# Minibinder variants against an archaeal FAD synthase

The target was FAD synthase from Candidatus Bathyarchaeota archaeon.

Target sequence: MLFMAPIEAGMEKKCKVALTTGVFDIIHPGHIRFLEEAKRLAGRDGRLVVIVARDIIVRKNKGRMPLFKARDRALMVSKLKPVDTVYVGRRGDLEKNIEFFIKKIKPDVIVFGYDQDDVMRKTIKVLERLGLNTKVVKMRKFYNVSSSKIIGKIKGF

Starting binder sequence: MTKAERIAKELNDILAAGEPDAMERIVAVLRSLSDEDREALEATEAMIRFLRGLVQKYGAPGYKEDKPGEPSDRPHIDDDGDFRIDRAYAR

Backbone model:
Amino acid sequence: MLFMAPIEAGMEKKCKVALTTGVFDIIHPGHIRFLEEAKRLAGRDGRLVVIVARDIIVRKNKGRMPLFKARDRALMVSKLKPVDTVYVGRRGDLEKNIEFFIKKIKPDVIVFGYDQDDVMRKTIKVLERLGLNTKVVKMRKFYNVSSSKIIGKIKGF
Amino acid sequence: MTKAERIAKELNDILAAGEPDAMERIVAVLRSLSDEDREALEATEAMIRFLRGLVQKYGAPGYKEDKPGEPSDRPHIDDDGDFRIDRAYAR
């Protein structure tokens, strides 16, 4: 009887992890397609981790509070089929928080929406500083209507 | 009934009624809330029920329905102090 080496392919196999971040205030079809594609980038047995931005960060970036609190937005996102884990993001310095979550989650790919250039650039800087070869993907726009645009049509938000 | 419970009930009632202006009314209620009200509602059972209904109605192609006997999502604070929600099983 022979034992296989402890480094058998199955034992060393790492399921890929995709990481993305966003506000996800009002869920719409564009969010669904985005998350499905982000999950696909992690592969069949992969996992999708989503970080939902804290309210104060959204206010600073968009000039207005989201409709839902961060934990509630996380709860909504957690009910979507492609999503495996949701975090609420941290307060404070964005680059330090990016570094923290990269070290915590160890993603194989980080996915950004069409309108997330600033956070993407900061993430690339952090990856370079850490000496990581994590894949960075920027998605095209899947839907012409955003949560902000829908809200704006309702009651002049 | 607490203020938070009244607000959650109003949101659930608007959603259940299914009127053409339901989303407009939901947004109006949410925008009227003080920071205190938002905090009191956050992650309550009534709010969770409302949010599930909202995602089911407007996010239907992507919605995962909870079923009896299946593990459900487990919100918790992890060892680093971060609020997270995990799928009960990953396959």
């Amino acid at each position: 009887m022979l034992f296989m080496a402890p480094i058998e392919a199955g034992m060393e196999k790492k399921c890929k992890v995709a990481l993305t971040t966003g506000v996800f205030d009002i869920i719409h079809p564009g969010h669904i397609r985005f998350l499905e594609e982000a999950k696909r980038l992690a592969g069949r047995d992969g996992r999708l981790v989503v970080i939902v931005a804290r309210d104060i960060i959204v206010r600073k970036n968009k000039g207005r509070m989201p409709l839902f609190k961060a934990r509630d937005r996380a709860l909504m996102v957690s009910k979507l089929k492609p999503v495996d884990t949701v975090y609420v993001g941290r307060r404070g310095d964005l680059e330090k928080n990016i570094e923290f979550f990269i070290k915590k989650i160890k993603p194989d790919v980080i996915v950004f929406g069409y309108d997330q250039d600033d956070v993407m650039r900061k993430t690339i800087k952090v990856l370079e500083r850490l000496g990581l070869n994590t894949k960075v993907v920027k998605m095209r726009k899947f839907y012409n209507v955003s949560s902000s645009k829908i809200i704006g049509k309702i009651k002049g938000f | 009934m607490t203020k938070a419970e009244r607000i959650a009930k109003e949101l659930n009632d608007i959603l259940a009624a299914g009127e053409p202006d339901a989303m407009e009314r939901i947004v109006a209620v949410l925008r009227s809330l003080s920071d205190e009200d938002r905090e009191a509602l956050e992650a309550t059972e009534a709010m969770i029920r409302f949010l599930r209904g909202l995602v089911q109605k407007y996010g239907a192609p992507g919605y995962k329905e909870d079923k009896p006997g299946e593990p459900s999502d487990r919100p918790h604070i992890d060892d680093d102090g971060d609020f997270r929600i995990d799928r009960a099983y990953a396959r």

All structures were computed, and every outcome came from comparing predicted interfaces, with nothing measured.

## E42D + D86N

E42D + D86N, compared with the starting design as baseline, was predicted to reduce affinity for the target. In the binder's third helix, Glu42 had packed against target Lys69 and Arg71 and hydrogen-bonded to the Arg71 backbone. The shorter Asp42 formed a salt bridge with Lys69 but sat near the target's like-charged Asp72. On the binder's second strand, Asn86 lost the hydrogen bond Asp86 had made to target Thr85. Either replacement could have been responsible.

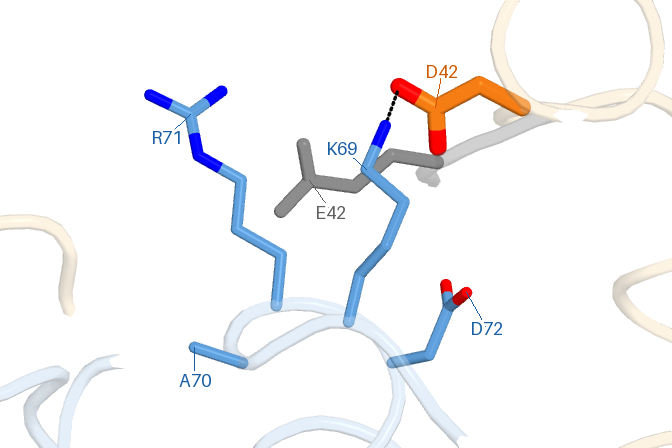
E42D beside target Lys69, Arg71 and Asp72, with the old side chain gray, the new one orange and target residues blue. In every panel, a dashed line is a polar contact in that particular model; the text goes by what most predictions agree on, which may be fewer bonds.

## L51F

L51F weakened binding in the model. Leu51, in the binder's fourth helix, lay against target Phe68, Asp72 and Met76, and Phe51 touched the same residues. Binder Val55 even gained a contact with target Ile27, so the contacts did not explain the decline. The rigid ring may have fitted less comfortably than leucine.

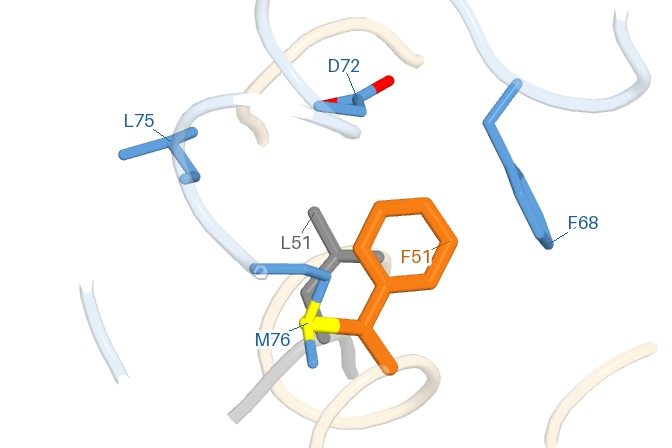
L51F with target Phe68, Asp72, Leu75 and Met76.

## E42F + D82E

With E42F + D82E, the binder was expected to bind the target far worse, and no reliable complex emerged. Phenylalanine removed the acid beside target Lys69. Glutamate lengthened binder Asp82, a second-strand residue that had rested on target Tyr87 and Phe101 and formed salt bridges with Arg90 and Lys104. This variant could not separate the two effects.

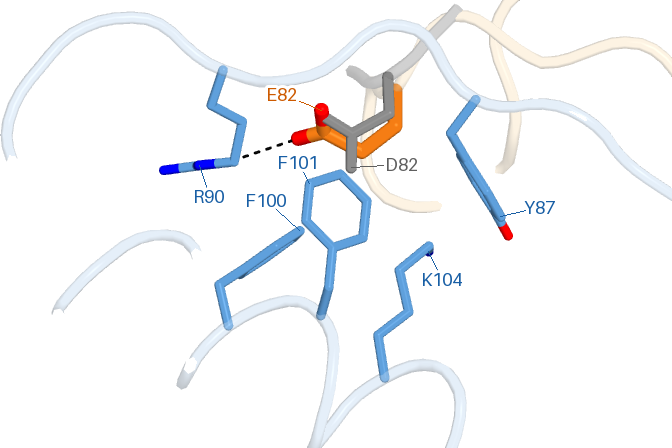
D82E with target Tyr87, Arg90, Phe100, Phe101 and Lys104.

## E42F

Adding E42F alone made predicted binding much weaker, again without a dependable placement. A phenyl ring cannot reproduce glutamate's hydrogen bond to the target Arg71 backbone, and it probably suited this charged surface poorly. E42F was thus sufficient to account for the previous result, leaving the effect of D82E unknown.

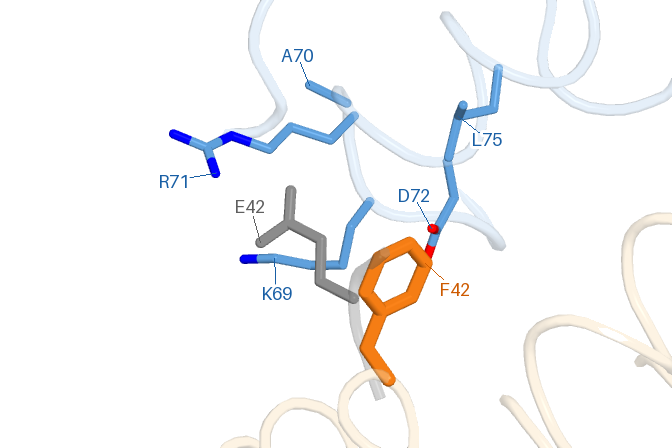
E42F laid onto the earlier design's pose, near target Lys69, Arg71 and Asp72.

## R38A

R38A was predicted to reduce affinity sharply relative to the baseline, and the binder's position became uncertain. Arg38, in its third helix, had hydrogen-bonded to the backbone of target Leu67 and leaned on Lys69. Alanine has neither the reach nor a side-chain donor, so the replacement probably removed an anchor to this target loop.

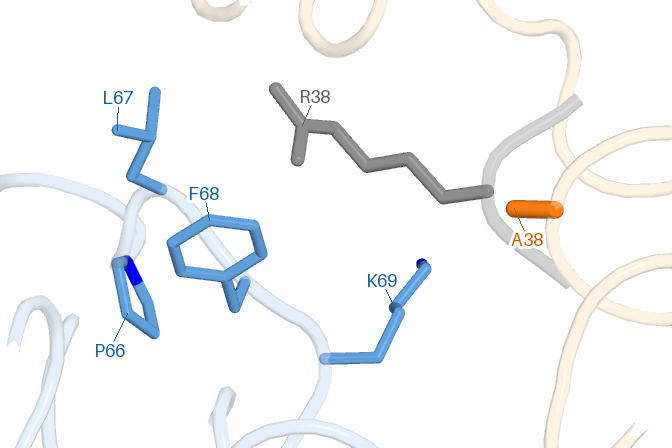
R38A with target Pro66, Leu67, Phe68 and Lys69.

## M47F + D82M

M47F + D82M improved computed binding. In the binder's fourth helix, Met47 had touched target Asp72, whereas Phe47 lay against Phe68. Binder Met82 gave up the aspartate's salt bridges and packed among target Tyr87, Arg90, Phe100 and Phe101, a largely aromatic patch plausibly suited to a flexible, nonpolar chain. Binder Glu42 also shifted away from target Arg71 and paired with Lys69. Neither replacement could be credited alone, and both entered the baseline.

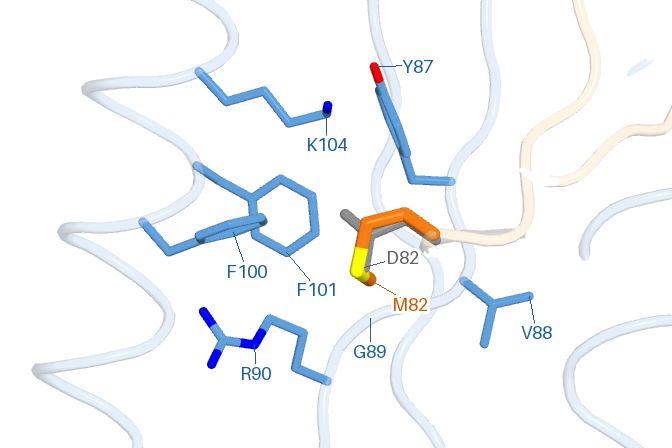
D82M with target Tyr87, Arg90, Phe100, Phe101 and Lys104.

## R31E

The model had R31E binding the target far worse, with no trustworthy arrangement of the chains. Arg31, in the binder's second helix, sat near target Arg64, so reversing its charge might have relieved repulsion. In the starting design, however, it had also hydrogen-bonded to the target Met65 backbone and packed against Leu67. Glutamate cannot donate that bond, which may have mattered more than the charge.

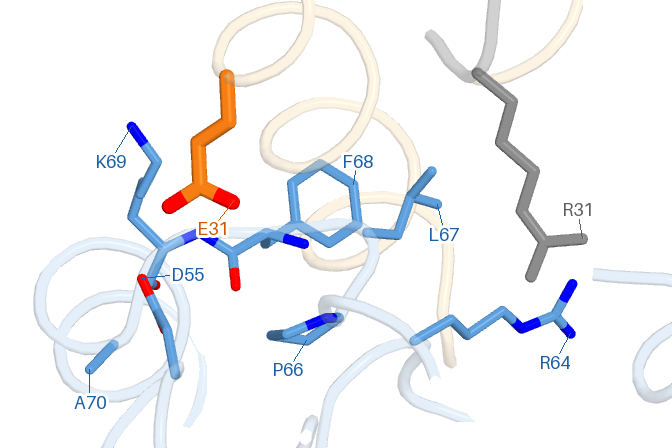
R31E laid onto the earlier design's pose, near target Asp55, Arg64, Pro66 and Leu67.

## L51S

Introducing L51S was expected to make binding much weaker, and the complex could not be modelled convincingly. Small, polar serine would leave target Phe68 and Met76 without the cover that binder Leu51 had provided. Taken with L51F, this suggested a need for a nonpolar side chain of about leucine's size and shape.

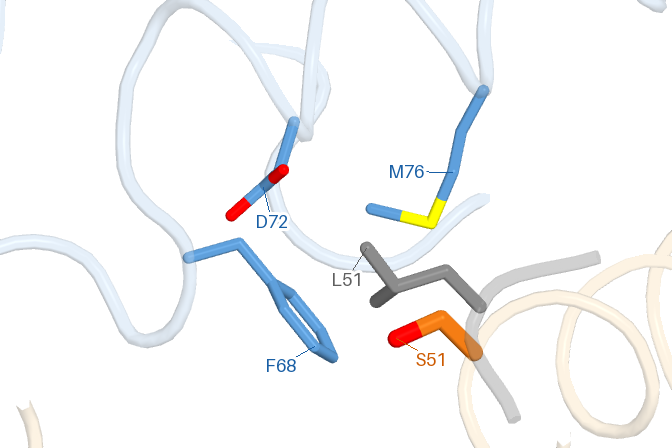
L51S with target Phe68, Asp72 and Met76.

## E42D + R84N

Against the baseline, E42D + R84N was predicted to lower affinity. Binder Asp42 kept the glutamate's contacts, including the salt bridge to target Lys69. On the second strand, Arg84 had packed against and hydrogen-bonded to target Tyr87, but Asn84 made no lasting contact. Binder Asp78 and Asp80 also lost their salt bridges to target Lys104. These losses pointed toward R84N, although it was not isolated.

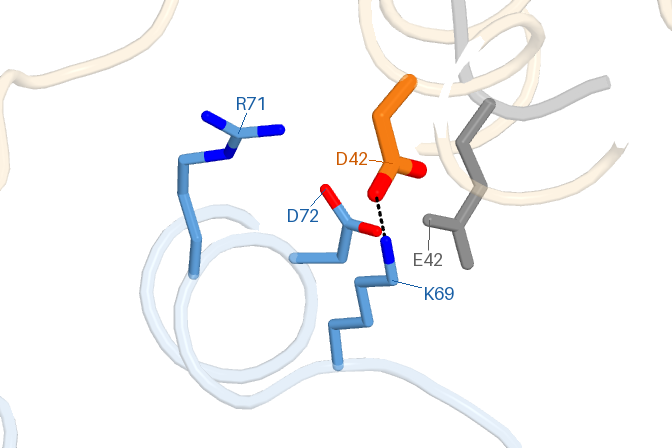
E42D with target Lys69, Arg71 and Asp72.

## P61K

P61K greatly weakened modelled binding. Pro61, in the loop after the binder's fourth helix, had hydrogen-bonded through its backbone to target Lys81, while Lys61 held no stable contact. Binder Lys64 also left Lys81, and the more distant bridge from binder Glu42 to target Lys69 disappeared. Proline's rigidity may have kept the loop in a useful shape.

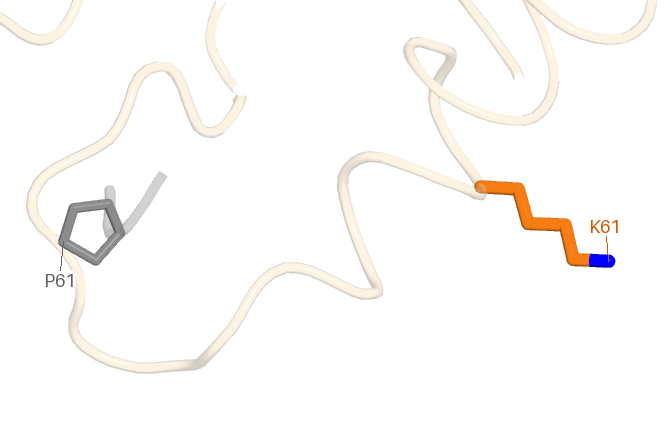
P61K, with the old binder laid onto the new pose and no target residue close enough to draw.

## E42K

E42K left the binder with far worse predicted binding and no credible placement. Binder Glu42 had paired with target Lys69 while lying near Asp72. Lysine could in principle have favored Asp72, but it exchanged the salt bridge for likely repulsion from Lys69. As with E42F, removing the acid appeared costly.

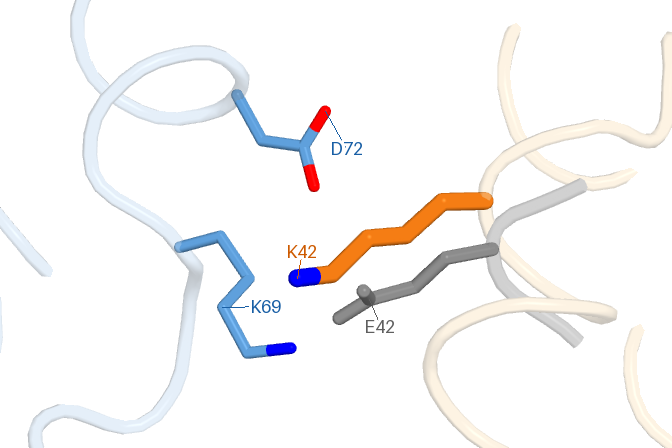
E42K laid onto the earlier design's pose, near target Lys69 and Asp72.

## K64P + M82R

Adding K64P + M82R made computed binding much weaker, with no well-defined complex. Binder loop residue Lys64 had shared a backbone hydrogen bond with target Lys79 and rested against Lys81. Proline restricts the backbone and lacks an amide hydrogen. Meanwhile, binder Arg82 brought positive charge to the aromatic patch bordered by target Arg90 and Lys104. Either change could have disrupted the interface.

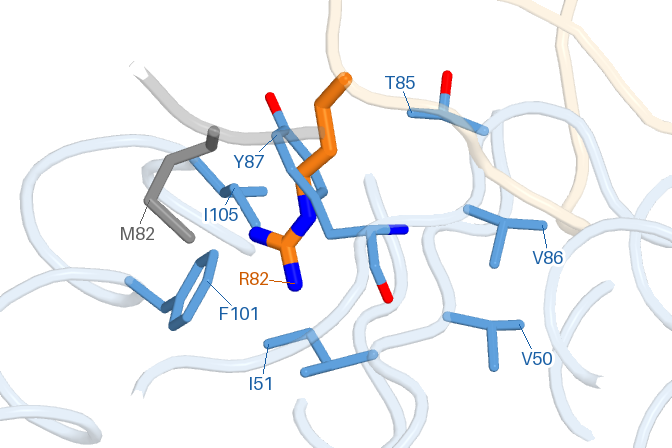
M82R laid onto the earlier design's pose, near target Val86, Tyr87, Phe101 and Ile105.

## K64R

K64R, compared with the baseline, was predicted to enhance affinity. Binder Arg64 retained the backbone bond with target Lys79 and the packing against Lys81, and added a hydrogen bond to the Ser78 backbone. Arginine's several donors suit exposed carbonyls near a helix end, which may have outweighed its closeness to the positive Lys79. The replacement was carried into the baseline.

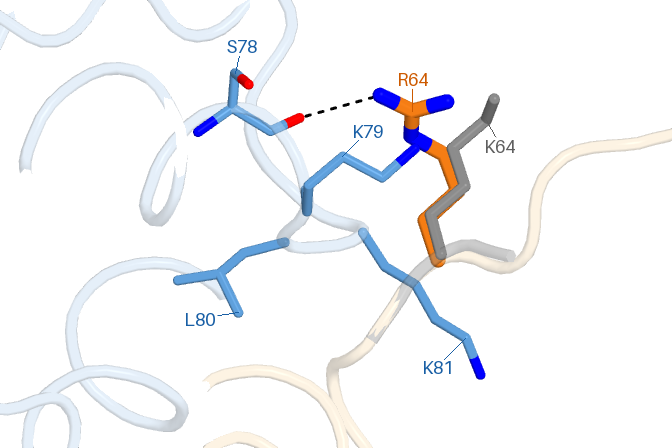
K64R with target Ser78, Lys79, Leu80 and Lys81.

## R84K

R84K had essentially no effect on modelled binding. Like the arginine, binder Lys84 lay against target Tyr87 and hydrogen-bonded to it, though it was no longer close to the like-charged Lys104. Either long, basic side chain seemed adequate, and the baseline kept Arg84.

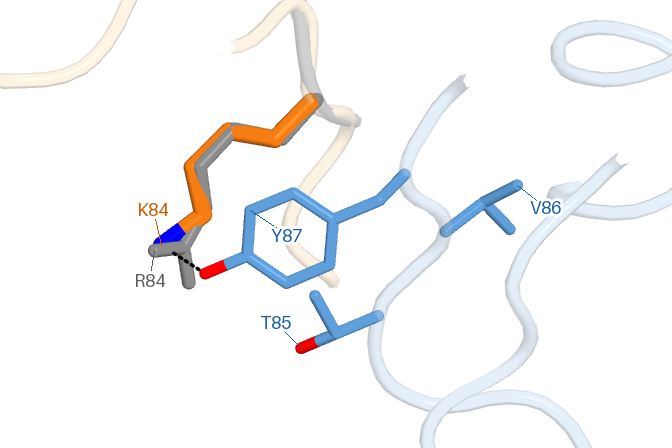
R84K with target Thr85, Val86 and Tyr87.

## E42F

On the updated baseline, E42F was expected to make the binder engage the target far worse, and its placement was unreliable. Here the replacement removed binder Glu42's salt bridge to target Lys69. The gains made elsewhere evidently did not compensate for an uncharged ring at this site.

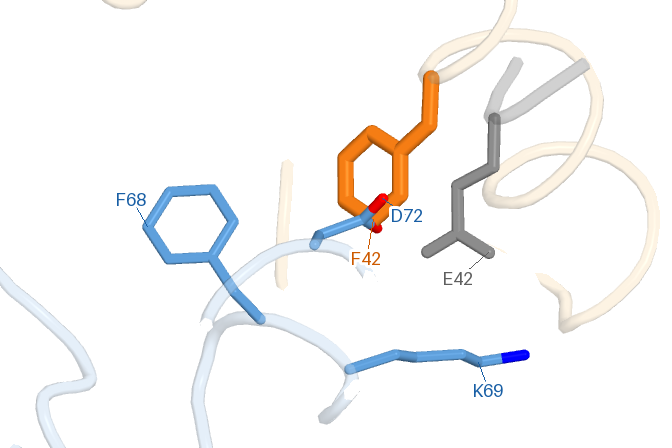
E42F laid onto the earlier design's pose, near target Phe68, Lys69 and Asp72.

## V27Y

Adding V27Y made predicted binding much weaker. Val27, in the binder's second helix, had nestled against target Leu67 and Ile154. Tyr27 kept Leu67 but traded Ile154 for Phe157, and binder Arg31 lost its hydrogen bond to the target Met65 backbone. The larger ring may have displaced this helix from the target loop.

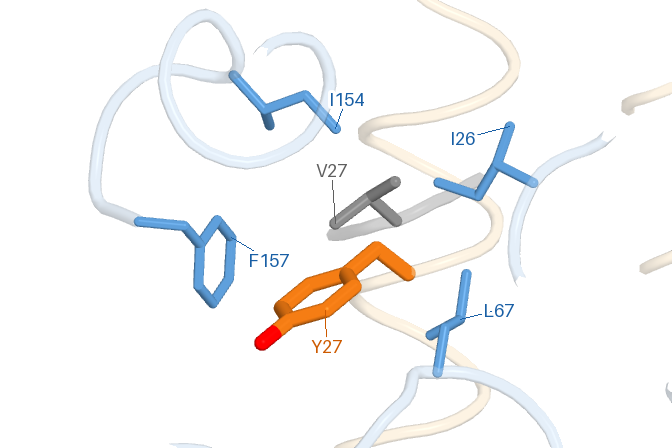
V27Y with target Ile26, Leu67, Ile154 and Phe157.

## P61A + G62I

P61A + G62I was predicted to cause a large drop in affinity. Binder Ala61 only grazed target Lys81, losing the proline's backbone hydrogen bond. Binder Ile62 kept the glycine's backbone bond to Lys81 and added packing against target Ile32, Glu36, Leu80 and Pro82. Despite that extra contact, losing proline or placing a branched residue at the glycine position may have strained the loop.

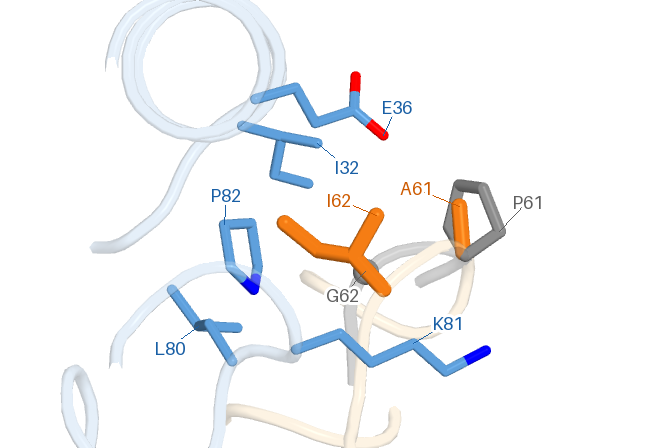
P61A + G62I with target Ile32, Glu36, Leu80, Lys81 and Pro82.

## F47W

F47W improved binding in the model. In this baseline, binder Phe47 only brushed target Phe68 and Asp72. Trp47 packed against Phe68 and hydrogen-bonded to Asp72. The indole combines a broad aromatic face with an NH donor, which probably suited a site where a ring and an acid lie together. The replacement was kept.

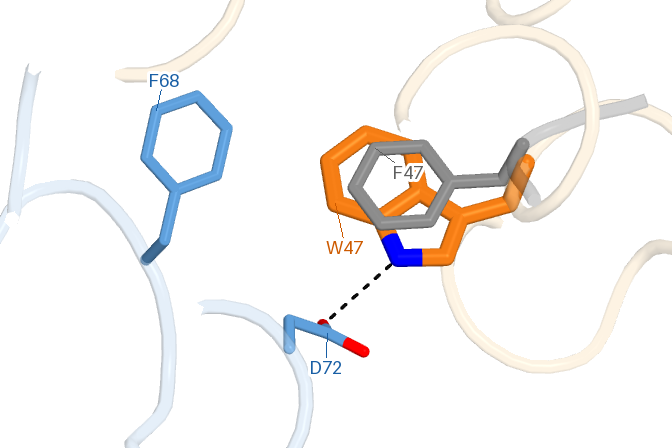
F47W with target Phe68 and Asp72.

## Final design

The best design overall carried M47W + K64R + D82M relative to the start. It was predicted to bind far better than the starting design, with a confidently modelled interface.

Final binder sequence: MTKAERIAKELNDILAAGEPDAMERIVAVLRSLSDEDREALEATEAWIRFLRGLVQKYGAPGYREDKPGEPSDRPHIDDDGMFRIDRAYAR

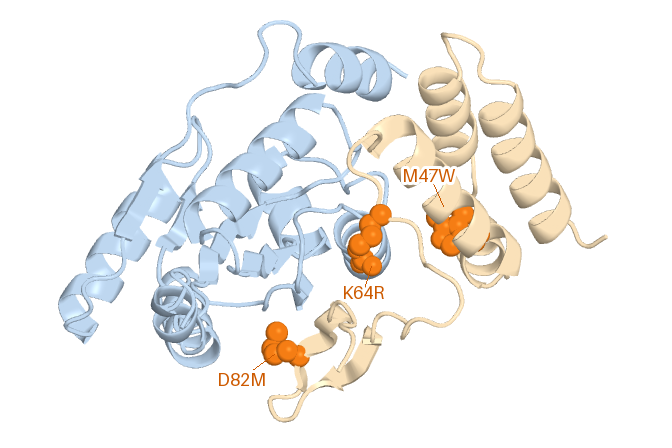
The final complex, with the target pale blue, the binder pale orange and the side chains that differ from the start as orange spheres.

## What the predictions favored

Against the target's Leu67, Phe68 and Met76, the predictions favored closely fitted nonpolar side chains: compact Val27 and medium-sized Leu51 on the binder, accompanied by Leu30, Leu54 and Val55. Aromatic replacements at 27 and 51 fared worse, as did serine at 51. Position 47 benefited from tryptophan, which served both target Phe68 and Asp72.

Along the target loop from Met65 to Lys69, they favored binder Arg31 and Arg38 as donors to the backbone, and Glu42 as an acid opposite Lys69. Reversing the charge at 31 or 42, truncating 38 and putting phenylalanine at 42 were all strongly disfavored. Aspartate at 42 appeared only in pairs, both predicted to be weaker.

Around target Ser78 to Lys81, the preferred binder loop kept Pro61 and Gly62 and carried arginine at 64, with Asp66 and Asp73 pairing with target Lys79. The binder's second strand made backbone bonds to target Val86 and Val88 through Ile85 and Phe83, with arginine or lysine at 84 against Tyr87. Binder Asp78 and Asp80 met target Lys104, and Met82 occupied the aromatic patch, although its benefit was seen only together with M47F.

Overall, the predictions favored preserving hydrogen bonds to the target backbone and matching each side chain to its site, and they disfavored adding bulk merely to gain contact.